# Reading the interface of a minibinder, change by change

The starting design is a 79-residue minibinder that lays its first strand alongside a strand of the target, an Lrp/AsnC family transcriptional regulator from a Paracoccaceae bacterium. Its second strand and second helix lean against a neighbouring target helix. All structures and outcomes here are a model's predictions, not measurements.

Target sequence: MDRIDLVDRMILMELQKNSNQPLDQIAEAVGKSKTPVWLRMKRLAEKGIIKKFTVDVDFEKIGFEACFFVFIKTSEHEAGWQKQFLKAIRGRPEVLEAHRLAGDFDYILKVRVENAKAYDKFYQELIRQVKIYNVTALISMEEIKSTNELNLTSVADLEKSQEDE

Starting binder: GESEEAKKARIQAEIDALVAEANALNAEVLAKNGGNVQVQNIVIGDVTLQLLYGPNVPQEYYDRMKEIIDEIAKLQRQL

Folding the sequences together gives this model.
Amino acid sequence: MDRIDLVDRMILMELQKNSNQPLDQIAEAVGKSKTPVWLRMKRLAEKGIIKKFTVDVDFEKIGFEACFFVFIKTSEHEAGWQKQFLKAIRGRPEVLEAHRLAGDFDYILKVRVENAKAYDKFYQELIRQVKIYNVTALISMEEIKSTNELNLTSVADLEKSQEDE
Amino acid sequence: GESEEAKKARIQAEIDALVAEANALNAEVLAKNGGNVQVQNIVIGDVTLQLLYGPNVPQEYYDRMKEIIDEIAKLQRQL
């Protein structure tokens, strides 16, 4: 991981709260003037630490009322199958997250759709593209917490940053 | 209170009836397809339903099963 200091981390935390705030507010929050903050943000973007600016959408309010956590177990461990599977799910906008797991399941998908009908259409298209051995889809009954705000500081990081200064 | 207990019992009876319907639909599908189906398990709270996929499964089955899934999810959220 590229080295970033405490000020960089504070800038990132302000952006996690609200990336639409004026640069002046970010600068004030981190105790710097605008130009150093702007240069740090540019550098963080150039390094790929800031990946993109986007919005957080309340999907349920606009009709995407169903969220499925789809656990997949495969007996197919050949690279050809995996390539085909990854291609299939990477091309699906319904799939918001996909992770390879260790344990009893090989993959988990987070799928956001309007309803069970839309989920079924997604699923039928998926099984036409790849052979899947076992699939268990859990309907999300309640979203208790969803956040992109991570505390980007720790005691170890703070001690490391102080030593570098 | 007493009405809260009666409400939960009524909701559970509705869920049980929908599960029984889903099971009957699946039995019919399995009989017609000779077990040549791909199975997806759908977990809705403490209910698990199977959706069956195969060449001779009629569209009406999928339409009704999707309605059952949505209805059970709605009812489960009231418990």

Binder N41 and V43 pair backbones with target V135, A137 and I139, while binder Q38 and Q40 hydrogen-bond to target Y123 and Y119, respectively. Binder Y53 and K66 both reach target D120. Each mutant alters the template, meaning the best binder design so far.

## N41T/Y62F

What follows from threonine in the first strand and phenylalanine in the second helix? The pair is predicted to be tolerated, and the template stays. T41 keeps the backbone bonds to target V135 and A137, while F62, like the tyrosine, only grazes target D120 and Q124.

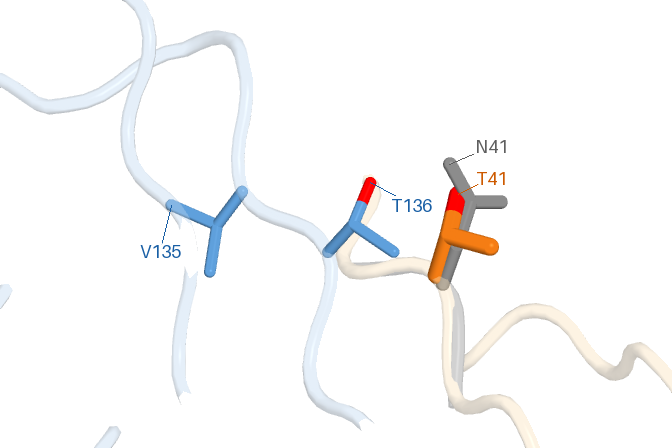
Binder N41T beside target V135 and T136, with the old side chain gray, the new one orange and target residues blue. In every panel, a dashed line is a polar contact in that particular model; the text follows the consensus of the predictions, so the two can differ.

## Y53D/A73M

Can the second strand take an aspartate while the second helix takes a methionine? The modelled interface deteriorates. Y53 bonds to target D120 and rests against Y123, Q124 and I127, whereas D53 hardly reaches that helix. Losing the ring and bringing like charges together probably outweighs M73's new contact with target I139, though neither change is isolated.

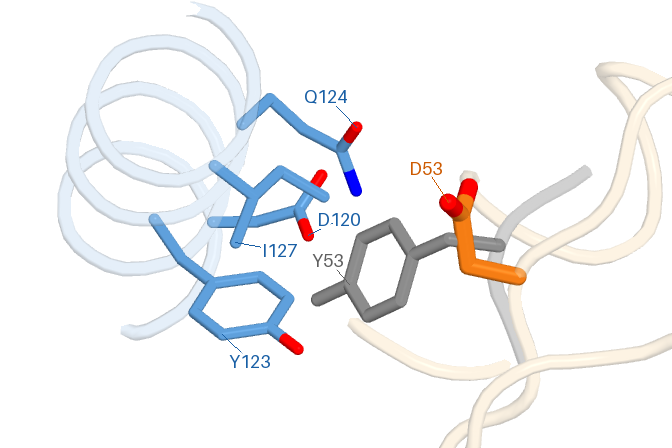
Binder Y53D with target D120, Y123, Q124 and I127.

## R77Q

Does glutamine serve as well as arginine near the end of the second helix? This mutant is a poorer predicted binder. R77 hydrogen-bonds to the backbone of target S140 and M141. Here the shorter glutamine merely brushes M141, so losing both bonds is the likely cost.

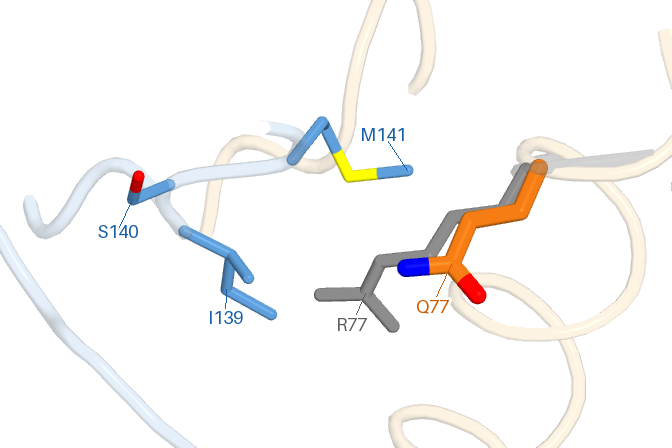
Binder R77Q with target I139, S140 and M141.

## N41T/K66Y

What if the strand threonine comes with a tyrosine in the second helix? The modelled interface improves greatly, and this mutant becomes the template. T41 repeats the asparagine's contacts. Y66 gives up lysine's salt bridge to target D120 and lies against target A116, Y119 and D120. Since N41T made little difference alongside Y62F, the ring is the likelier source of the gain, perhaps by covering the target helix better than a flexible lysine.

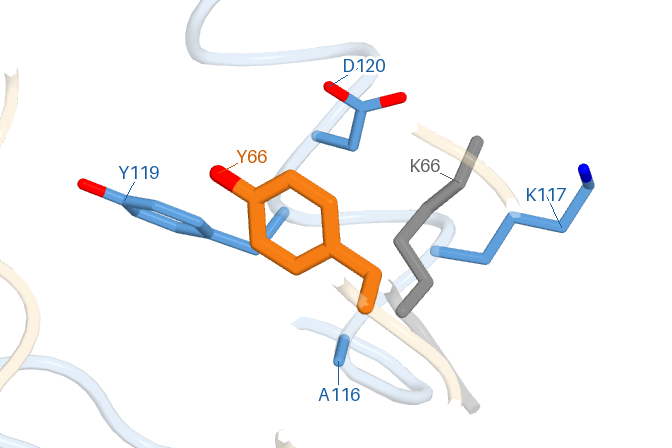
Binder K66Y with target A116, K117, Y119 and D120.

## P58D

Does it matter if a loop proline becomes aspartate? Predicted binding is essentially unchanged, so the template stands. Neither residue has a lasting contact with the target, although binder Y62 now settles against target Q124.

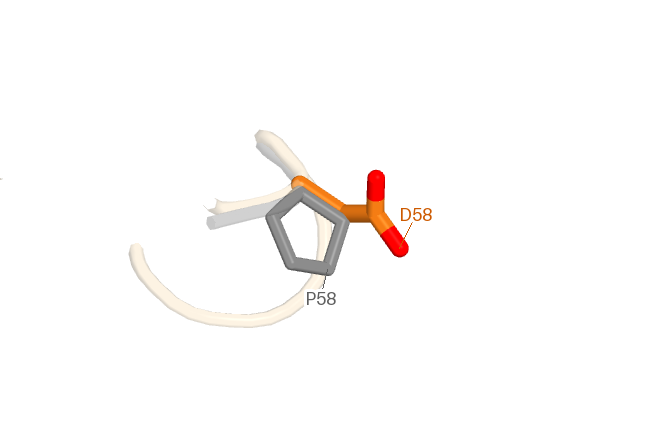
Binder P58D, with no target residue near enough to draw.

## Q40Y

How does a tyrosine fare in the first strand? It is predicted to be severely damaging. Y40 keeps glutamine's contacts with target Y119, Y123 and V135 and adds A137. However, binder Q38 loses its bond to target Y123, and binder Y53 leaves target I127. The ring may crowd its neighbours out of position.

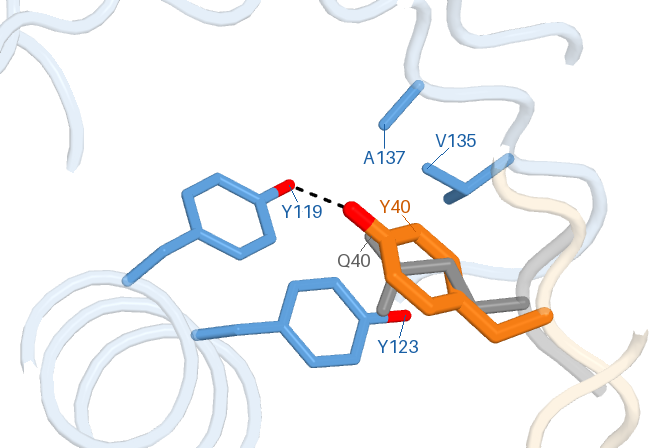
Binder Q40Y with target Y119, Y123, V135 and A137.

## Q40A/Q59R

And alanine at that position, with arginine early in the second helix? The modelled interface holds level, and neither change is kept. A40 touches only target Y123, while R59 turns a hydrogen bond with target D120 into a salt bridge, which may compensate. Binder Q38 again loses its bond to target Y123, so bulk seems a better explanation for Q40Y than that loss alone.

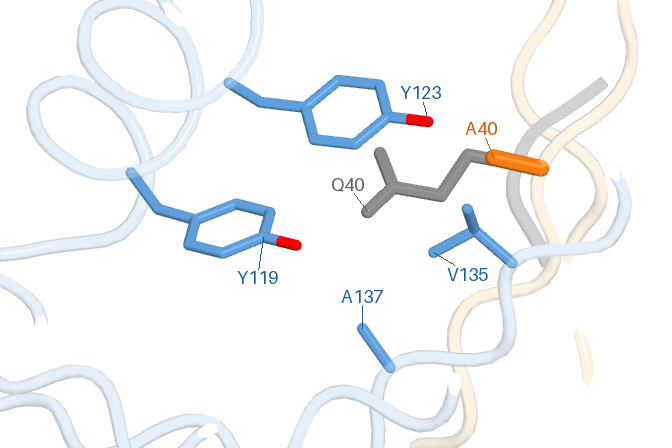
Binder Q40A with target Y119, Y123, V135 and A137.

## I42W

Is there room for tryptophan further along the first strand? It is predicted to be tolerated, without displacing the template. I42 contacts target I139, whereas W42 reaches target F68, A116, Y119 and D120. Binder Y66 meanwhile leaves target A116 and Y119, so the two rings may simply be trading the same surface.

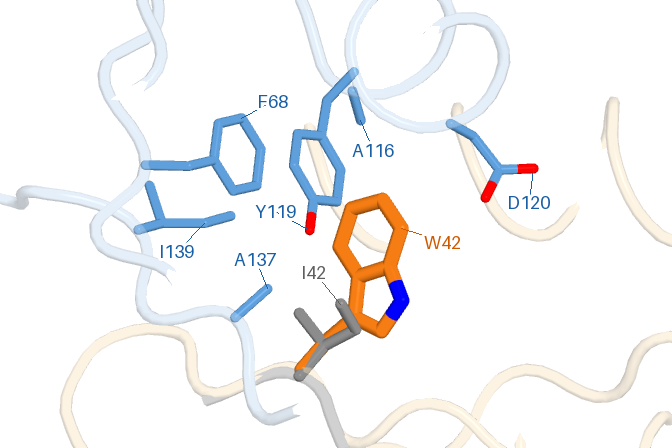
Binder I42W with target F68, A116, Y119, D120, A137 and I139.

## Q38V/Q40Y

Does the strand tyrosine behave differently with a valine nearby? This too is a far poorer predicted binder than the template. Y40 makes the same contacts as before, and V38 cannot form glutamine's hydrogen bonds to target Y123 and the Y133 backbone. The smaller neighbour offers no rescue.

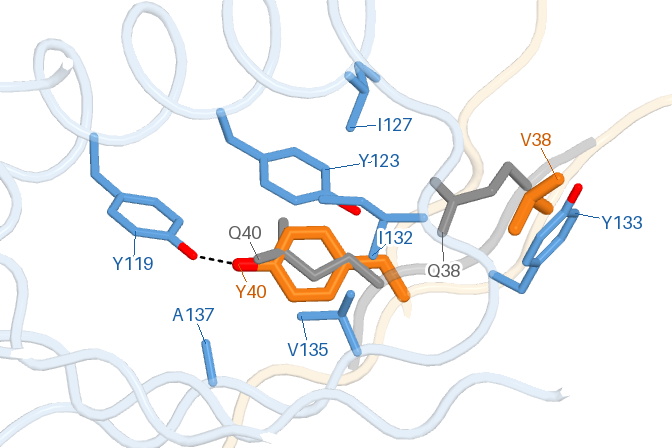
Binder Q38V/Q40Y with target Y119, Y123, I127, I132, Y133, V135 and A137.

## Q59N/R77P

What about asparagine and proline at opposite ends of the second helix? Together they are predicted to be damaging. N59 drops the bond to target D120, and P77 touches target M141 without arginine's bonds to the target backbone. Proline may also strain the helix, but either change could be responsible.

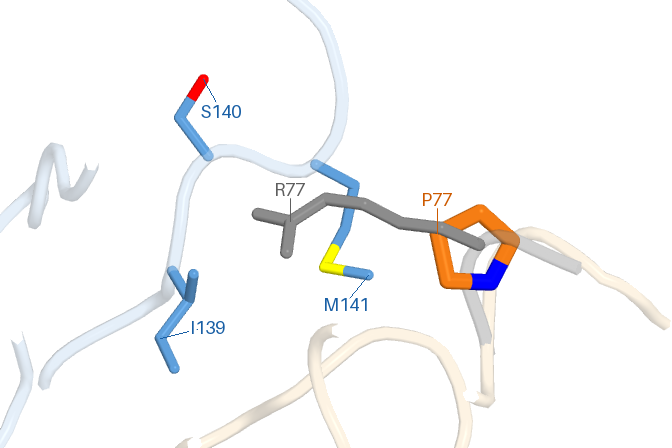
Binder R77P with target I139, S140 and M141.

## Y66W/D70M

Suppose the middle of the second helix gains tryptophan and methionine: what then? Predicted binding stays about the same, as does the template. W66 retains tyrosine's contacts, adding target F68 and a bond to D120, and M70 rests on target A116. Binder R77 loses its bond to target S140, possibly offsetting these gains.

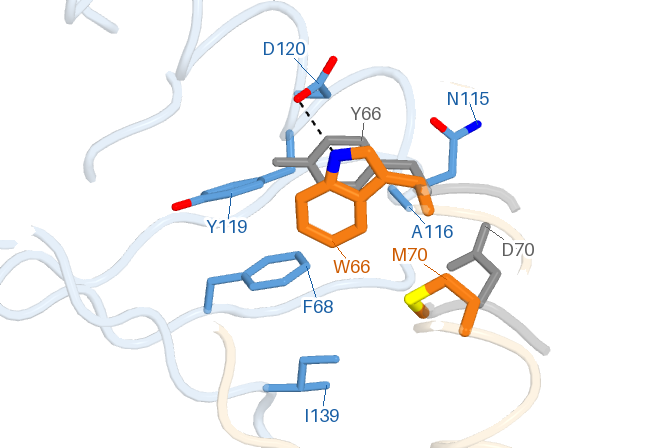
Binder Y66W/D70M with target F68, N115, A116, Y119, D120 and I139.

## V43I/R77Q

How does the helix glutamine fare alongside isoleucine in the first strand? The combination is predicted to be tolerated, but is not carried forward. I43 preserves the strand pairing and adds contact with target T136. This time Q77 keeps a bond to the backbone of target M141. Either feature, or the newer template, might explain the contrast with R77Q alone.

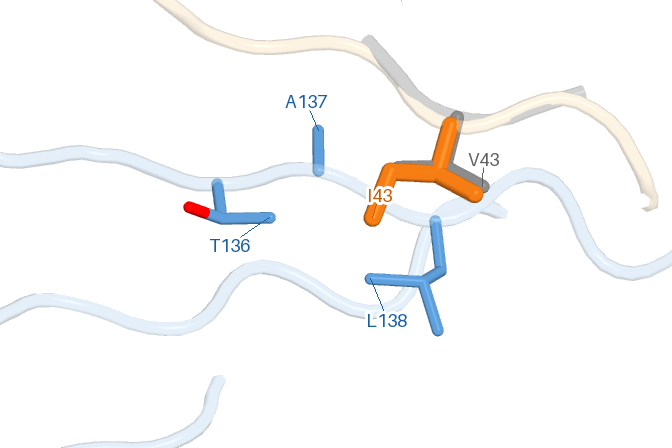
Binder V43I with target T136, A137 and L138.

## K74R

What comes of exchanging one positive residue for another in the second helix? The change is predicted to be advantageous and joins the template. Neither side chain holds a steady contact with the target, so direct contacts do not explain it. The effect may be indirect: binder Y53 now presses against target D120, and binder Y66 shifts from target Y119 to K117 while bonding to D120.

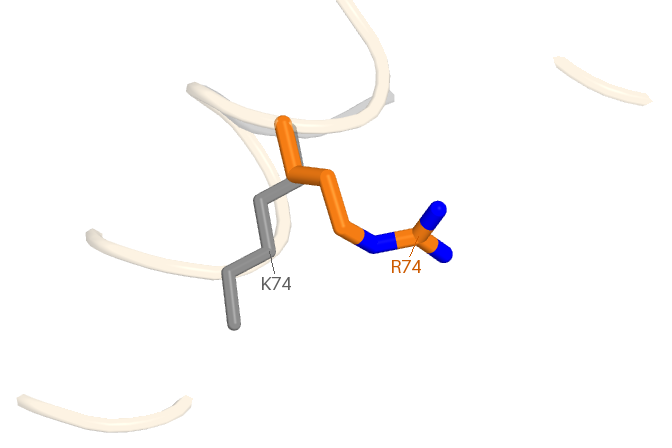
Binder K74R, with no target residue near enough to draw.

## Y53F

Can phenylalanine stand in for the second strand's tyrosine? The modelled interface deteriorates sharply. F53 still lies against target Y123, Q124 and I127, but without the hydroxyl it loses its bond and packing with D120. Binder I69 also leaves target A116. Together with Y53D, this suggests the site needs both ring and hydroxyl.

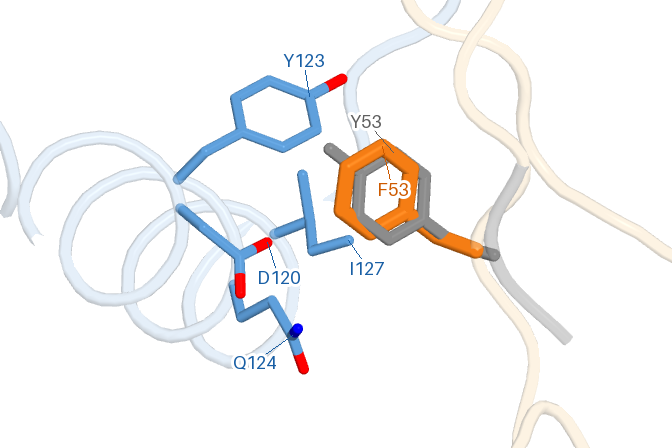
Binder Y53F with target D120, Y123, Q124 and I127.

## V43W/Y66W

What happens with tryptophans in both the first strand and the second helix? The result is a much poorer predicted binder. W43 keeps valine's contacts and W66 reaches target F68 and Y119, but binder I69 and D70 lose target A116, and binder Y53 stops packing against target D120. Since W66 was tolerated earlier, bulk at 43 is the likelier cause, although the template and partner change differ.

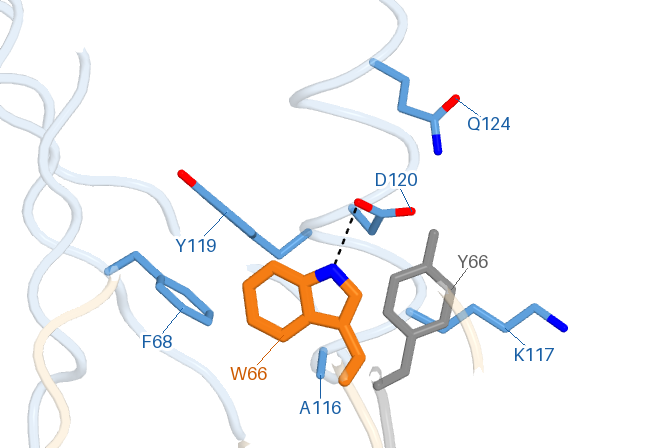
Binder Y66W with target F68, A116, K117, Y119, D120 and Q124.

## The final design and what the target favors

The best design carries N41T/K66Y/K74R. It is a far better predicted binder than the start, with a confidently modelled interface.

Final binder: GESEEAKKARIQAEIDALVAEANALNAEVLAKNGGNVQVQTIVIGDVTLQLLYGPNVPQEYYDRMYEIIDEIARLQRQL

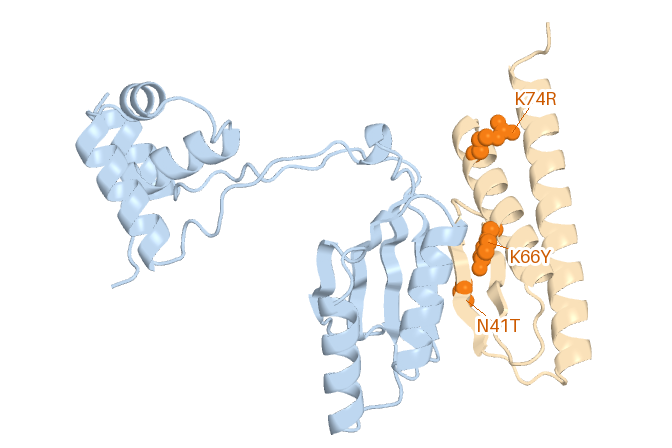
The final complex, with the target pale blue, the binder pale orange and the side chains of N41T/K66Y/K74R as orange spheres.

The predictions favor a binder strand that pairs through positions 41 and 43 with target V135, A137 and I139. Asparagine or threonine suits 41, and valine or isoleucine suits 43. Around them, glutamines at 38 and 40 bond to the target's tyrosines, while isoleucines at 42 and 44 cover target I139.

Against the target helix, the predictions favor tyrosine at binder 53 and an aromatic residue at 66, both able to pack and hydrogen-bond to target D120. Binder I69 and D70 hold target A116. Position 77 does best when it donates hydrogen bonds to the target backbone around M141, and arginine is preferred at 74 for reasons that remain unclear.

They argue against tyrosine at binder 40, removing the hydroxyl at 53, and probably tryptophan at 43, aspartate at 53 and proline at 77. A larger side chain is worth little in these models if its new contacts come at its neighbours' expense.